# Mutating a minibinder against a copper chaperone

The target is a copper metal chaperone from Caenispirillum salinarum.

Target sequence: MTTLRTLTAAGLMLAAGLTSTAALAAGSEEKKMEPAASVGAVEVHQPWARASAGMARNGGAFMVLKNTGAEDRAVVSAASDVAKTVELHTHIKEGDVMKMREVEKIEVPANGATRLEPGSYHVMLMGLHAPLEEGQVFNITLTLDNGETASVATPVKGVGAMSAGGGHGMGNMKH

Starting binder sequence: EISYEFTAIKIDGKYYIEDADGNRYELSKPSEGNNFYVEEDEKGDILVWVYDPEKKEFVKAVKIPKQ

A model of the two together, with the target as the first chain:
Amino acid sequence: MTTLRTLTAAGLMLAAGLTSTAALAAGSEEKKMEPAASVGAVEVHQPWARASAGMARNGGAFMVLKNTGAEDRAVVSAASDVAKTVELHTHIKEGDVMKMREVEKIEVPANGATRLEPGSYHVMLMGLHAPLEEGQVFNITLTLDNGETASVATPVKGVGAMSAGGGHGMGNMKH
Amino acid sequence: EISYEFTAIKIDGKYYIEDADGNRYELSKPSEGNNFYVEEDEKGDILVWVYDPEKKEFVKAVKIPKQ
């Protein structure tokens, strides 16, 4: 009886396919820690836009920017196919009147975070080509001060959504 | 305290805002809401912002209480 020893290099070349997208397993329990997109070292968390409700030709989008890098960064521009112009805005109080006005950039300090939220910094979608409807997803392209750019898939929520959790003031992030 | 430069008006079940010159803009028609941004505050009240093209800024124009 002769034992045949065959050293077969079977399966040596893995077609790992989906290796870097292990996020599918981690997303459910660590959902508030996983970014929706990254622009270099700047992570984009919880992007969302407000439904235009058919009344407005302008829309607003929001997100949390987390800078995981050692260098200060800034978002210097944004773009989207849903609008004629996309601007970076902030709120200003002049006397008793509330206003919103374009800023040149939104800074994201090294190892820090900047919130784009109602009443603060936000992305303004100027001249919408069509109403933004709840349940729609569209892209916002962000560009950093160092030229890095990425597209952010942005879901449209209703006017009652104040967080990615959807509940009015009852989300996991309420403090 | 916040002052509002516009007035909200309800006519035949439709909401309008009226500027200081008496011009009215219908909030409920998508095709006619050309200078607005609309949001909801924490209490569910509707906030309407109007774009001022001369100053290139939005002004918080009116608050419509939730029923």
């Amino acid at each position: 009886m002769t034992t045949l020893r065959t050293l077969t290099a079977a399966g040596l070349m893995l077609a790992a396919g989906l290796t870097s997208t292990a996020a599918l397993a981690a997303g459910s329990e660590e959902k508030k820690m996983e970014p929706a997109a990254s622009v270099g070292a700047v992570e984009v968390h919880q992007p969302w836009a407000r439904a235009s409700a058919g009344m407005a030709r302008n829309g607003g989008a929001f997100m949390v920017l987390k800078n995981t890098g050692a260098e200060d960064r800034a978002v210097v521009s944004a773009a989207s196919d849903v609008a004629k112009t996309v601007e970076l805005h902030t709120h200003i109080k002049e006397g008793d009147v509330m206003k919103m006005r374009e800023v040149e950039k939104i800074e994201v300090p090294a190892n820090g975070a900047t919130r784009l939220e109602p009443g603060s910094y936000h992305v303004m979608l100027m001249g919408l080509h069509a109403p933004l409807e709840e349940g729609q997803v569209f892209n916002i392209t962000l560009t950093l001060d160092n030229g890095e750019t990425a597209s952010v898939a942005t879901p449209v929520k209703g006017v009652g959504a104040m967080s990615a959790g959807g509940g009015h003031g009852m989300g996991n992030m309420k403090h | 305290e916040i002052s509002y430069e516009f007035t909200a008006i309800k006519i035949d079940g439709k909401y309008y805002i009226e500027d200081a010159d008496g011009n009215r803009y219908e909030l409920s028609k998508p095709s006619e809401g050309n200078n607005f941004y609309v949001e909801e505050d924490e209490k569910g009240d509707i906030l309407v912002w109007v774009y001022d093209p001369e100053k290139k800024e939005f002004v918080k124009a009116v608050k419509i209480p939730k029923q």

All structures and changes in binding described here come from prediction, not from experiment.

1. What do S28A, W49F and F58H do to the starting binder, our first template? The variant ranks far worse. In the template, loop residue S28 only grazes target M55, but the two strand aromatics are well engaged. W49 lies against target H91, M98, K99 and M100, and F58 against target N58, H89, M100, M124 and M126. A polar histidine may suit that methionine-rich surface poorly, but the variant has no reliable bound model and the blame cannot be divided.

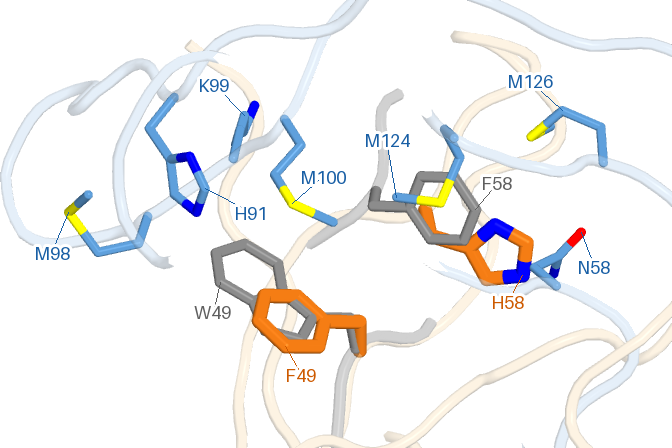
Binder mutations F58H and W49F, overlaid on the earlier pose near target H91, M98, M100, M124 and M126, with old side chains gray, new ones orange and target residues blue. Each close-up shows one of several predicted models, with close polar atoms joined by dashes; the discussion ignores those that don't recur across predictions.

2. How does F58Y fare alone? It is predicted to bind much more weakly, and no convincing complex emerges. Binder F58 rests among target methionines while its backbone hydrogen-bonds to that of target M100. Tyrosine adds only a hydroxyl, so the site probably lacks either the room or a polar partner for it.

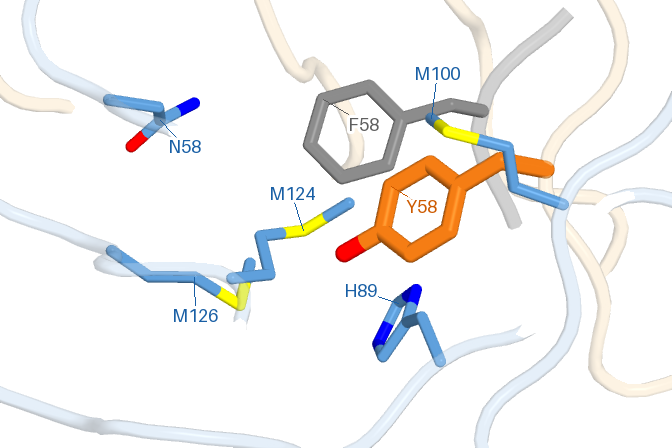
Binder F58Y with target N58, H89, M100, M124 and M126.

3. What follows from combining E40I, E57R and K60R? Together they are predicted to be strongly deleterious. Binder E40 touches target V159 and hydrogen-bonds to the backbone of G160, binder E57 forms salt bridges with target K99 and R101, and binder K60 lies along target M98. Putting arginine beside two positive residues is a plausible cause, although this variant cannot be placed dependably and no mutation is isolated.

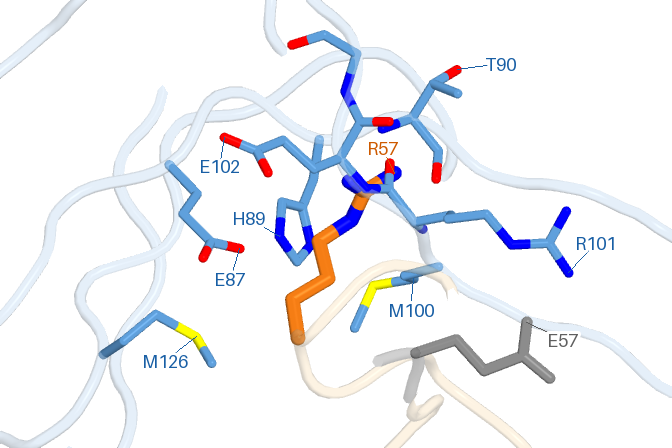
Binder E57R, overlaid on the earlier pose near target E87, H89, M100, R101 and E102.

4. And E57Q by itself? This mutation ranks worse. Glutamine keeps roughly the shape of glutamate but lacks the charge that pairs this binder strand with target K99 and R101. The new contacts are uncertain, yet the result suggests that the attraction outweighs any repulsion from nearby target E94.

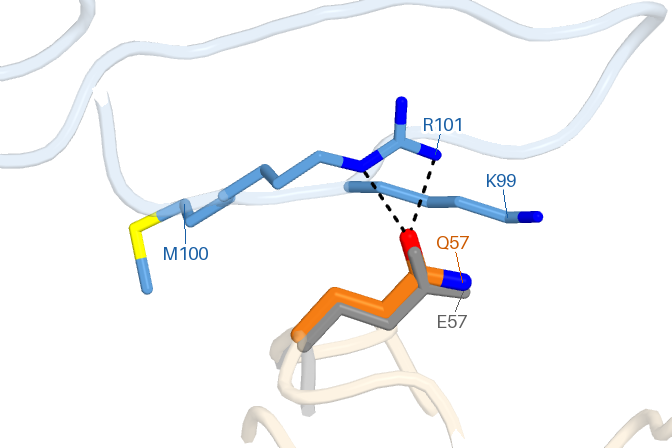
Binder E57Q with target K99, M100 and R101.

5. What is the effect of L27Q, in a binder loop? It is expected to hurt. L27 leans on target M55, a nonpolar pairing that an amide would probably serve less well. That remains an inference, since the variant's position on the target is unresolved.

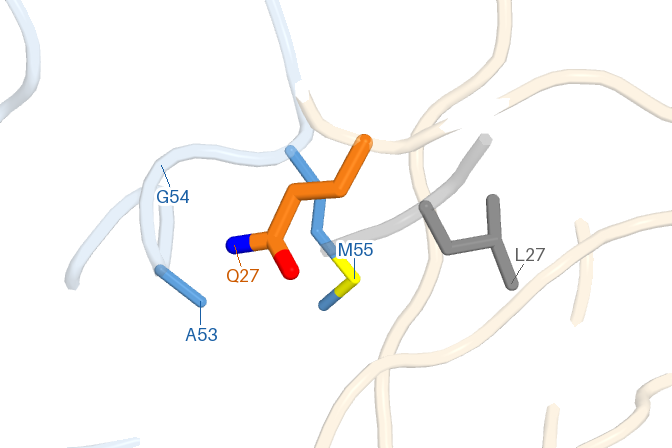
Binder L27Q, overlaid on the earlier pose near target A53, G54 and M55.

6. How does the binder respond to K56F? Predicted binding is much weaker, with no trustworthy pose. K56, the strand neighbor of E57, only brushes target R101, so its contacts do not explain so large a loss.

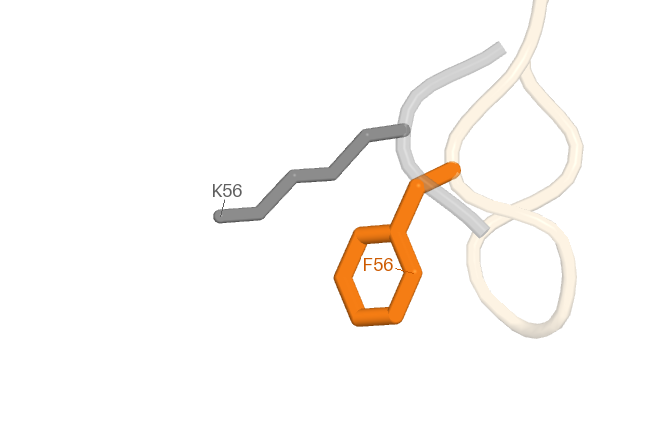
Binder K56F, overlaid on the earlier pose, with no target residue close enough to be drawn.

7. What happens with E40F, on a binder strand? The variant is predicted to bind more tightly and becomes the template. Glutamate touches target V159 and hydrogen-bonds to the backbone of G160. Phenylalanine gives up that bond, keeps V159 and also reaches target M55. The binder shifts, and its E39 stops packing against target R50. A ring probably suits these nonpolar neighbors better than a carboxylate does. The isoleucine in step 3 came with other mutations, so it is no fair comparison.

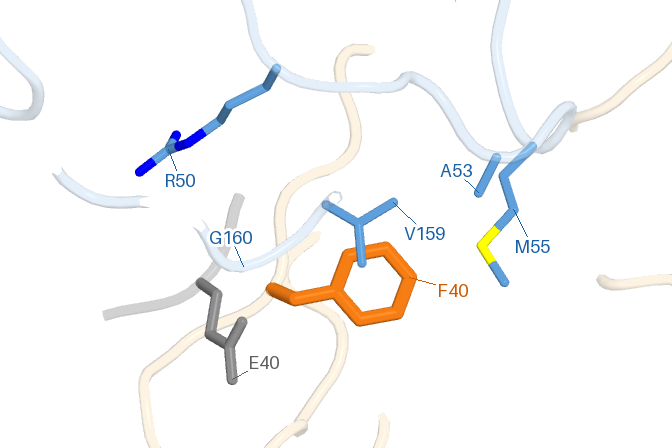
Binder E40F with target R50, A53, M55, V159 and G160.

8. How do I9L, G33D and Y37F compare with this template? The trio ranks much worse and yields no credible complex. Binder I9 has no lasting target contact, while loop residue G33 makes a backbone hydrogen bond with target R57. Strand residue Y37 hydrogen-bonds to target R50 and covers N58, G59, G60, M100 and M124. Removing its hydroxyl could be costly, as could stiffening the glycine loop, but this step cannot separate the two.

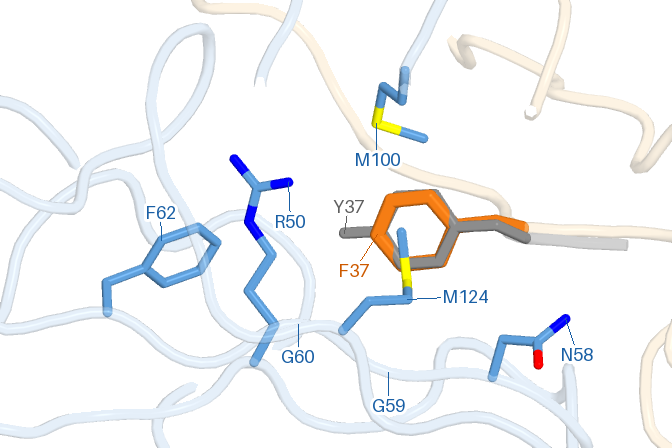
Binder Y37F with target R50, N58, G59, G60, M100 and M124.

9. What about L27I, F36H and E39K? A large drop in binding is predicted. Binder L27 now only skims the target loop from M55 to R57, F36 has a backbone hydrogen bond to target N58, and E39 forms a salt bridge with target R50. Lysine would turn that attraction into repulsion. With three mutations and no dependable pose, this is only one candidate explanation.

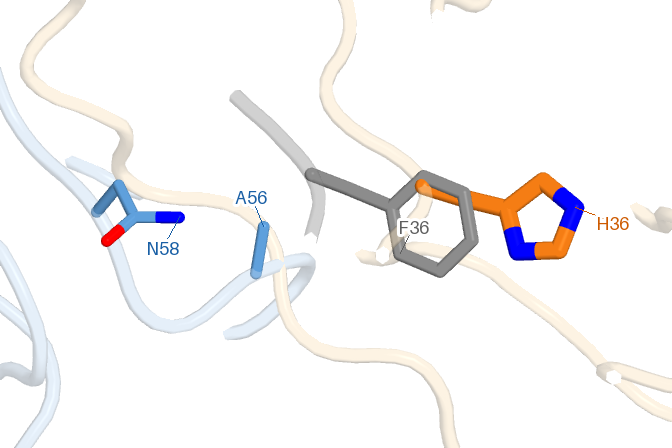
Binder F36H, overlaid on the earlier pose near target A56 and N58.

10. Where do K29R, P30M and E57A leave the binder? They are expected to hurt badly, and the variant finds no clear seat on the target. Binder loop residues K29 and P30 make only glancing contact with target R57, whereas alanine at 57 cannot form the salt bridges to target K99 and R101. That fits step 4, though replacing a proline might also disturb the loop.

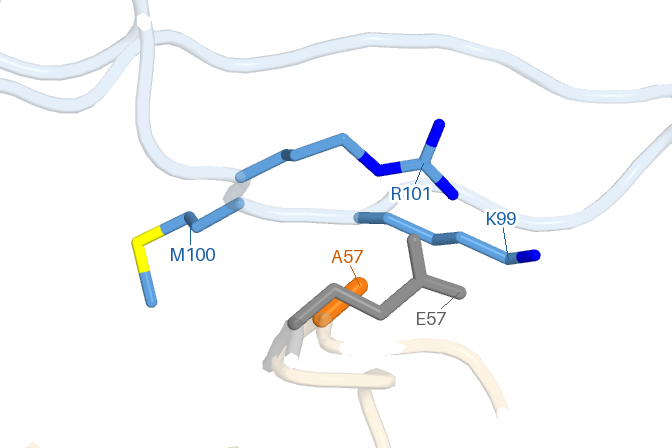
Binder E57A with target K99, M100 and R101.

11. What does the loop mutation K43N do? It ranks far better and is carried into the template. Neither lysine nor asparagine here has a steady target contact, but the whole binder settles differently. Its Y4 and F6 gain backbone hydrogen bonds with target G54 and M55, and Y4 also meets target V159. In exchange, binder G33 and N34 lose hydrogen bonds to target R57 and N58, and binder V38 leaves target A56. The gain may come from the newly engaged N-terminal segment, though the contacts do not show why asparagine brings this about.

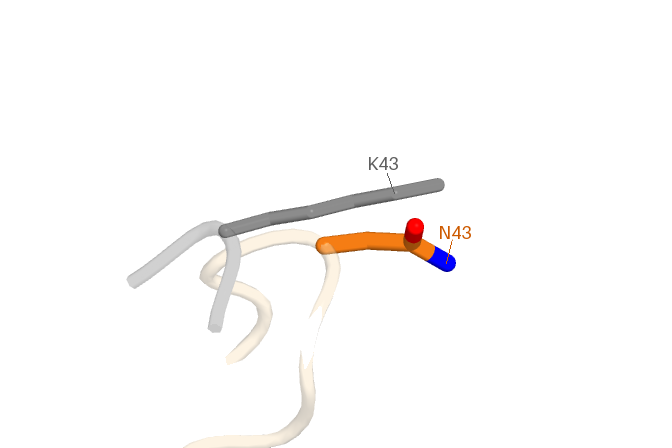
Binder K43N, with the old binder overlaid on the new pose and no target residue close enough to be drawn.

12. How does W49F fare alone on this template? The variant is predicted to bind far more weakly. Binder W49 spans target H91, M98, K99 and M100, and the smaller ring may cover them less fully in this setting. No reliable model of the complex is available to check that.

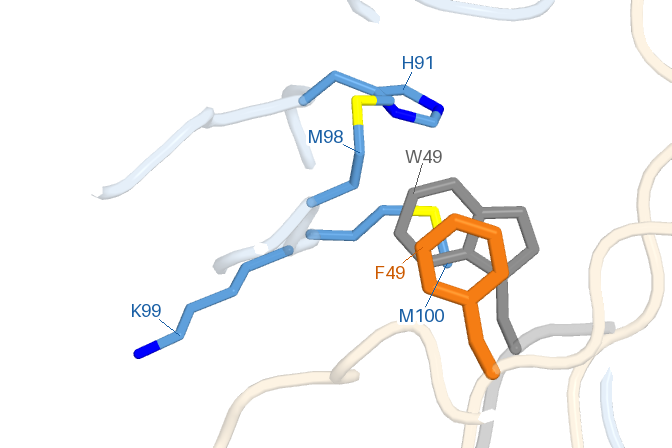
Binder W49F with target H91, M98, K99 and M100.

13. What if W49F comes with E5K and D21N? This combination also ranks far worse. Binder F49 touches target M98 and M100 but not H91 or K99. Of the two loop positions, 5 loses its slight contact with target G54, and 21 stays off the interface. The binder moves, and its Y4 and F6 lose the contacts gained in step 11. Those losses fit the outcome but cannot be assigned to one mutation.

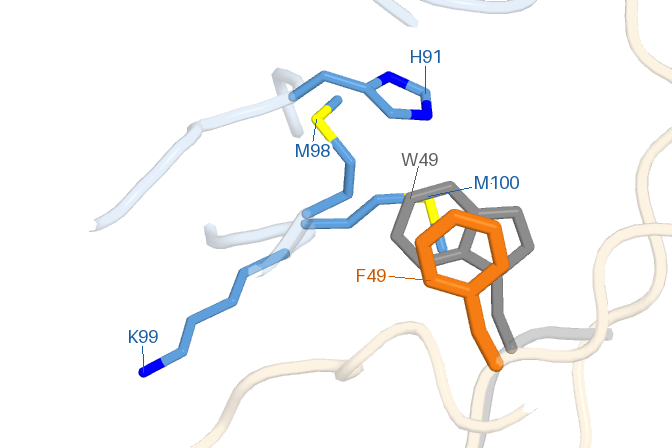
Binder W49F, from the variant with E5K and D21N, beside target H91, M98, K99 and M100.

14. What does G33D do by itself? It is predicted to be highly deleterious. The glycine lightly touches target R57, and the aspartate makes no stable contact despite its complementary charge. The pose changes, so that binder I2, S3 and L27 meet target M98, D96 and M55 respectively, while binder Y4 and F6 lose their hold on target G54, M55 and V159. The loop may need a backbone shape that glycine adopts more easily.

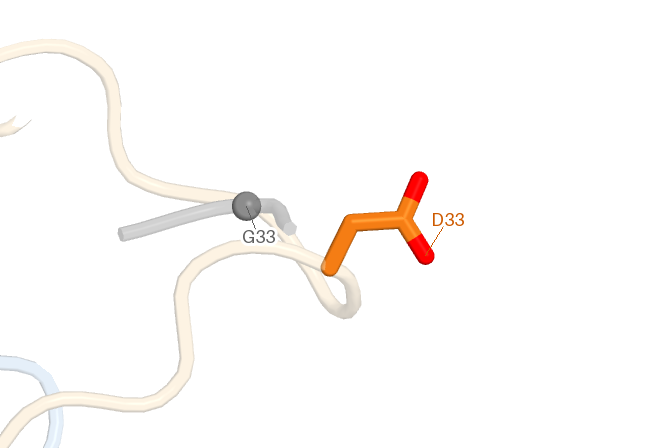
Binder G33D, with the old binder overlaid on the new pose and no target residue close enough to be drawn.

15. What comes of E5K, K29Y and W49F together? Binding is predicted to be tighter, and all three enter the template. Binder F49 now keeps the tryptophan's partners, target H91, M98, K99 and M100. Binder K5 grazes target A53 and G54, and position 29 has no steady contact before or after. Elsewhere, binder E39 gains packing with target P118 and a hydrogen bond to the backbone of G119, binder F40 reaches target R50, and binder F36 loses its backbone-to-backbone bond with target N58. Relative to step 13, this variant both adds K29Y and keeps D21, so no single mutation earns the credit. The effect of W49F appears to depend on the surrounding sequence.

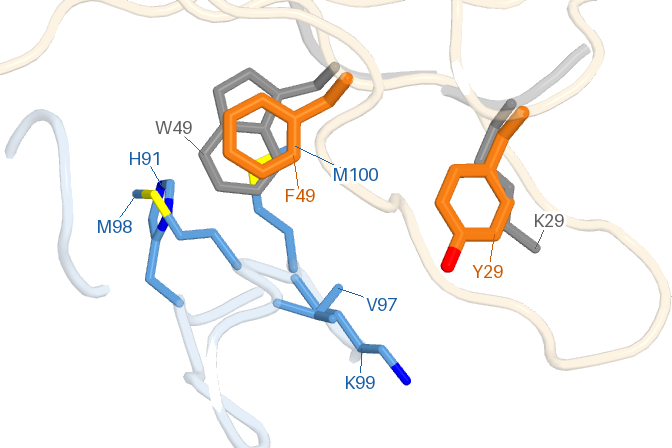
Binder W49F and K29Y, with target H91, V97, M98, K99 and M100.

16. What is the result of K60N, on a binder strand? It is predicted to be about neutral, and the template keeps K60. Asparagine preserves both the packing and the backbone hydrogen bond with target M98, though binder L47 loses touch with that methionine. A bond between backbones needs no particular side chain, which probably explains the tolerance.

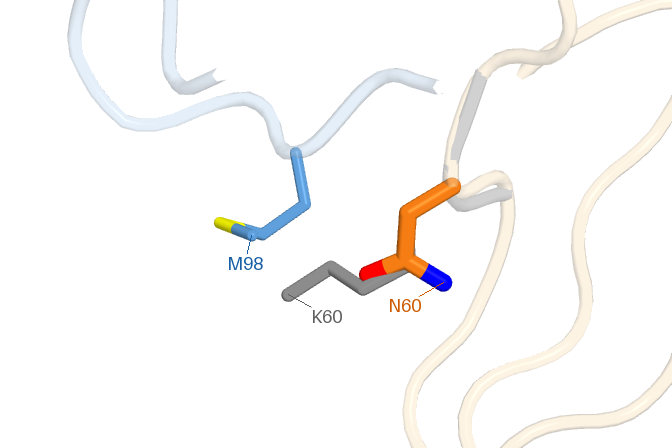
Binder K60N with target M98.

17. How does E57A fare alone? It ranks much worse, so E57 stays. Alanine still touches target R101 but loses the packing with target K99 and both salt bridges. Binder N34 gains a hydrogen bond to the backbone of target M55, while binder T7, F40 and L47 lose contact with target M55, M162 and M98 respectively. Taken with step 4, this points to the negative charge as important, with side-chain length perhaps contributing too.

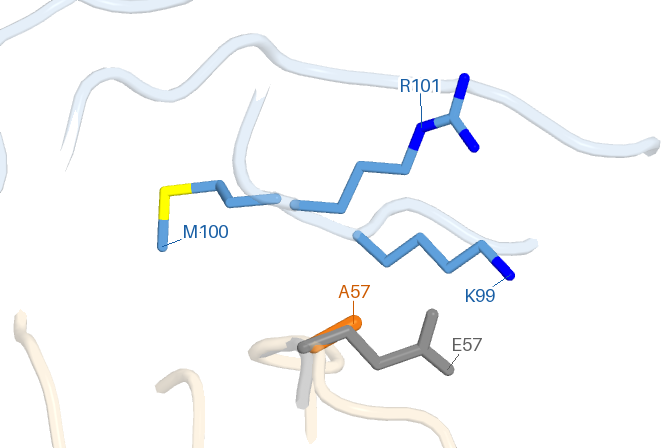
Binder E57A with target K99, M100 and R101.

The best design is the template from step 15, which carries E5K, K29Y, E40F, K43N and W49F. It ranks far better than the starting binder, and its interface is predicted with confidence.

Final binder sequence: EISYKFTAIKIDGKYYIEDADGNRYELSYPSEGNNFYVEFDENGDILVFVYDPEKKEFVKAVKIPKQ

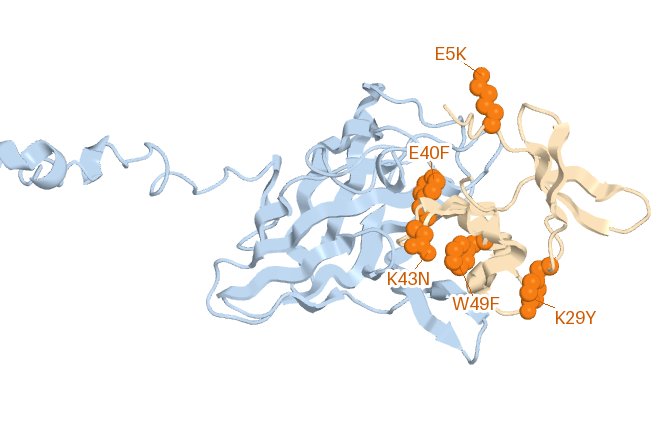
The final complex, with the target pale blue, the binder pale orange and the side chains that differ from the start shown as orange spheres.

For this target, the predictions favor a binder strand that pairs with the backbone of M98 and M100, with aromatic rings covering the nearby methionines. Binder position 58 favors phenylalanine, and even an added hydroxyl is expected to hurt badly. Position 57 favors glutamate, facing target K99 and R101, over glutamine or alanine. Position 60 accepts lysine or asparagine. Position 49 holds an aromatic ring against target H91 and M98 through M100, but phenylalanine ranks well there only alongside E5K and K29Y.

On another binder strand, position 40 favors phenylalanine over glutamate near target V159. Binder Y37 and E39 supply a hydrogen bond and a salt bridge to target R50 and look worth keeping, although neither is tested alone. The target loop around G54 and M55 is held by the backbone of binder Y4 and F6, an arrangement that appears with asparagine at the remote position 43.

The predictions argue against removing the charge at binder position 57, adding polarity at 58, and introducing glutamine at 27, aspartate at 33 or phenylalanine at 56. Positions that hardly touch the target still deserve care, since mutations there can move the whole modelled interface.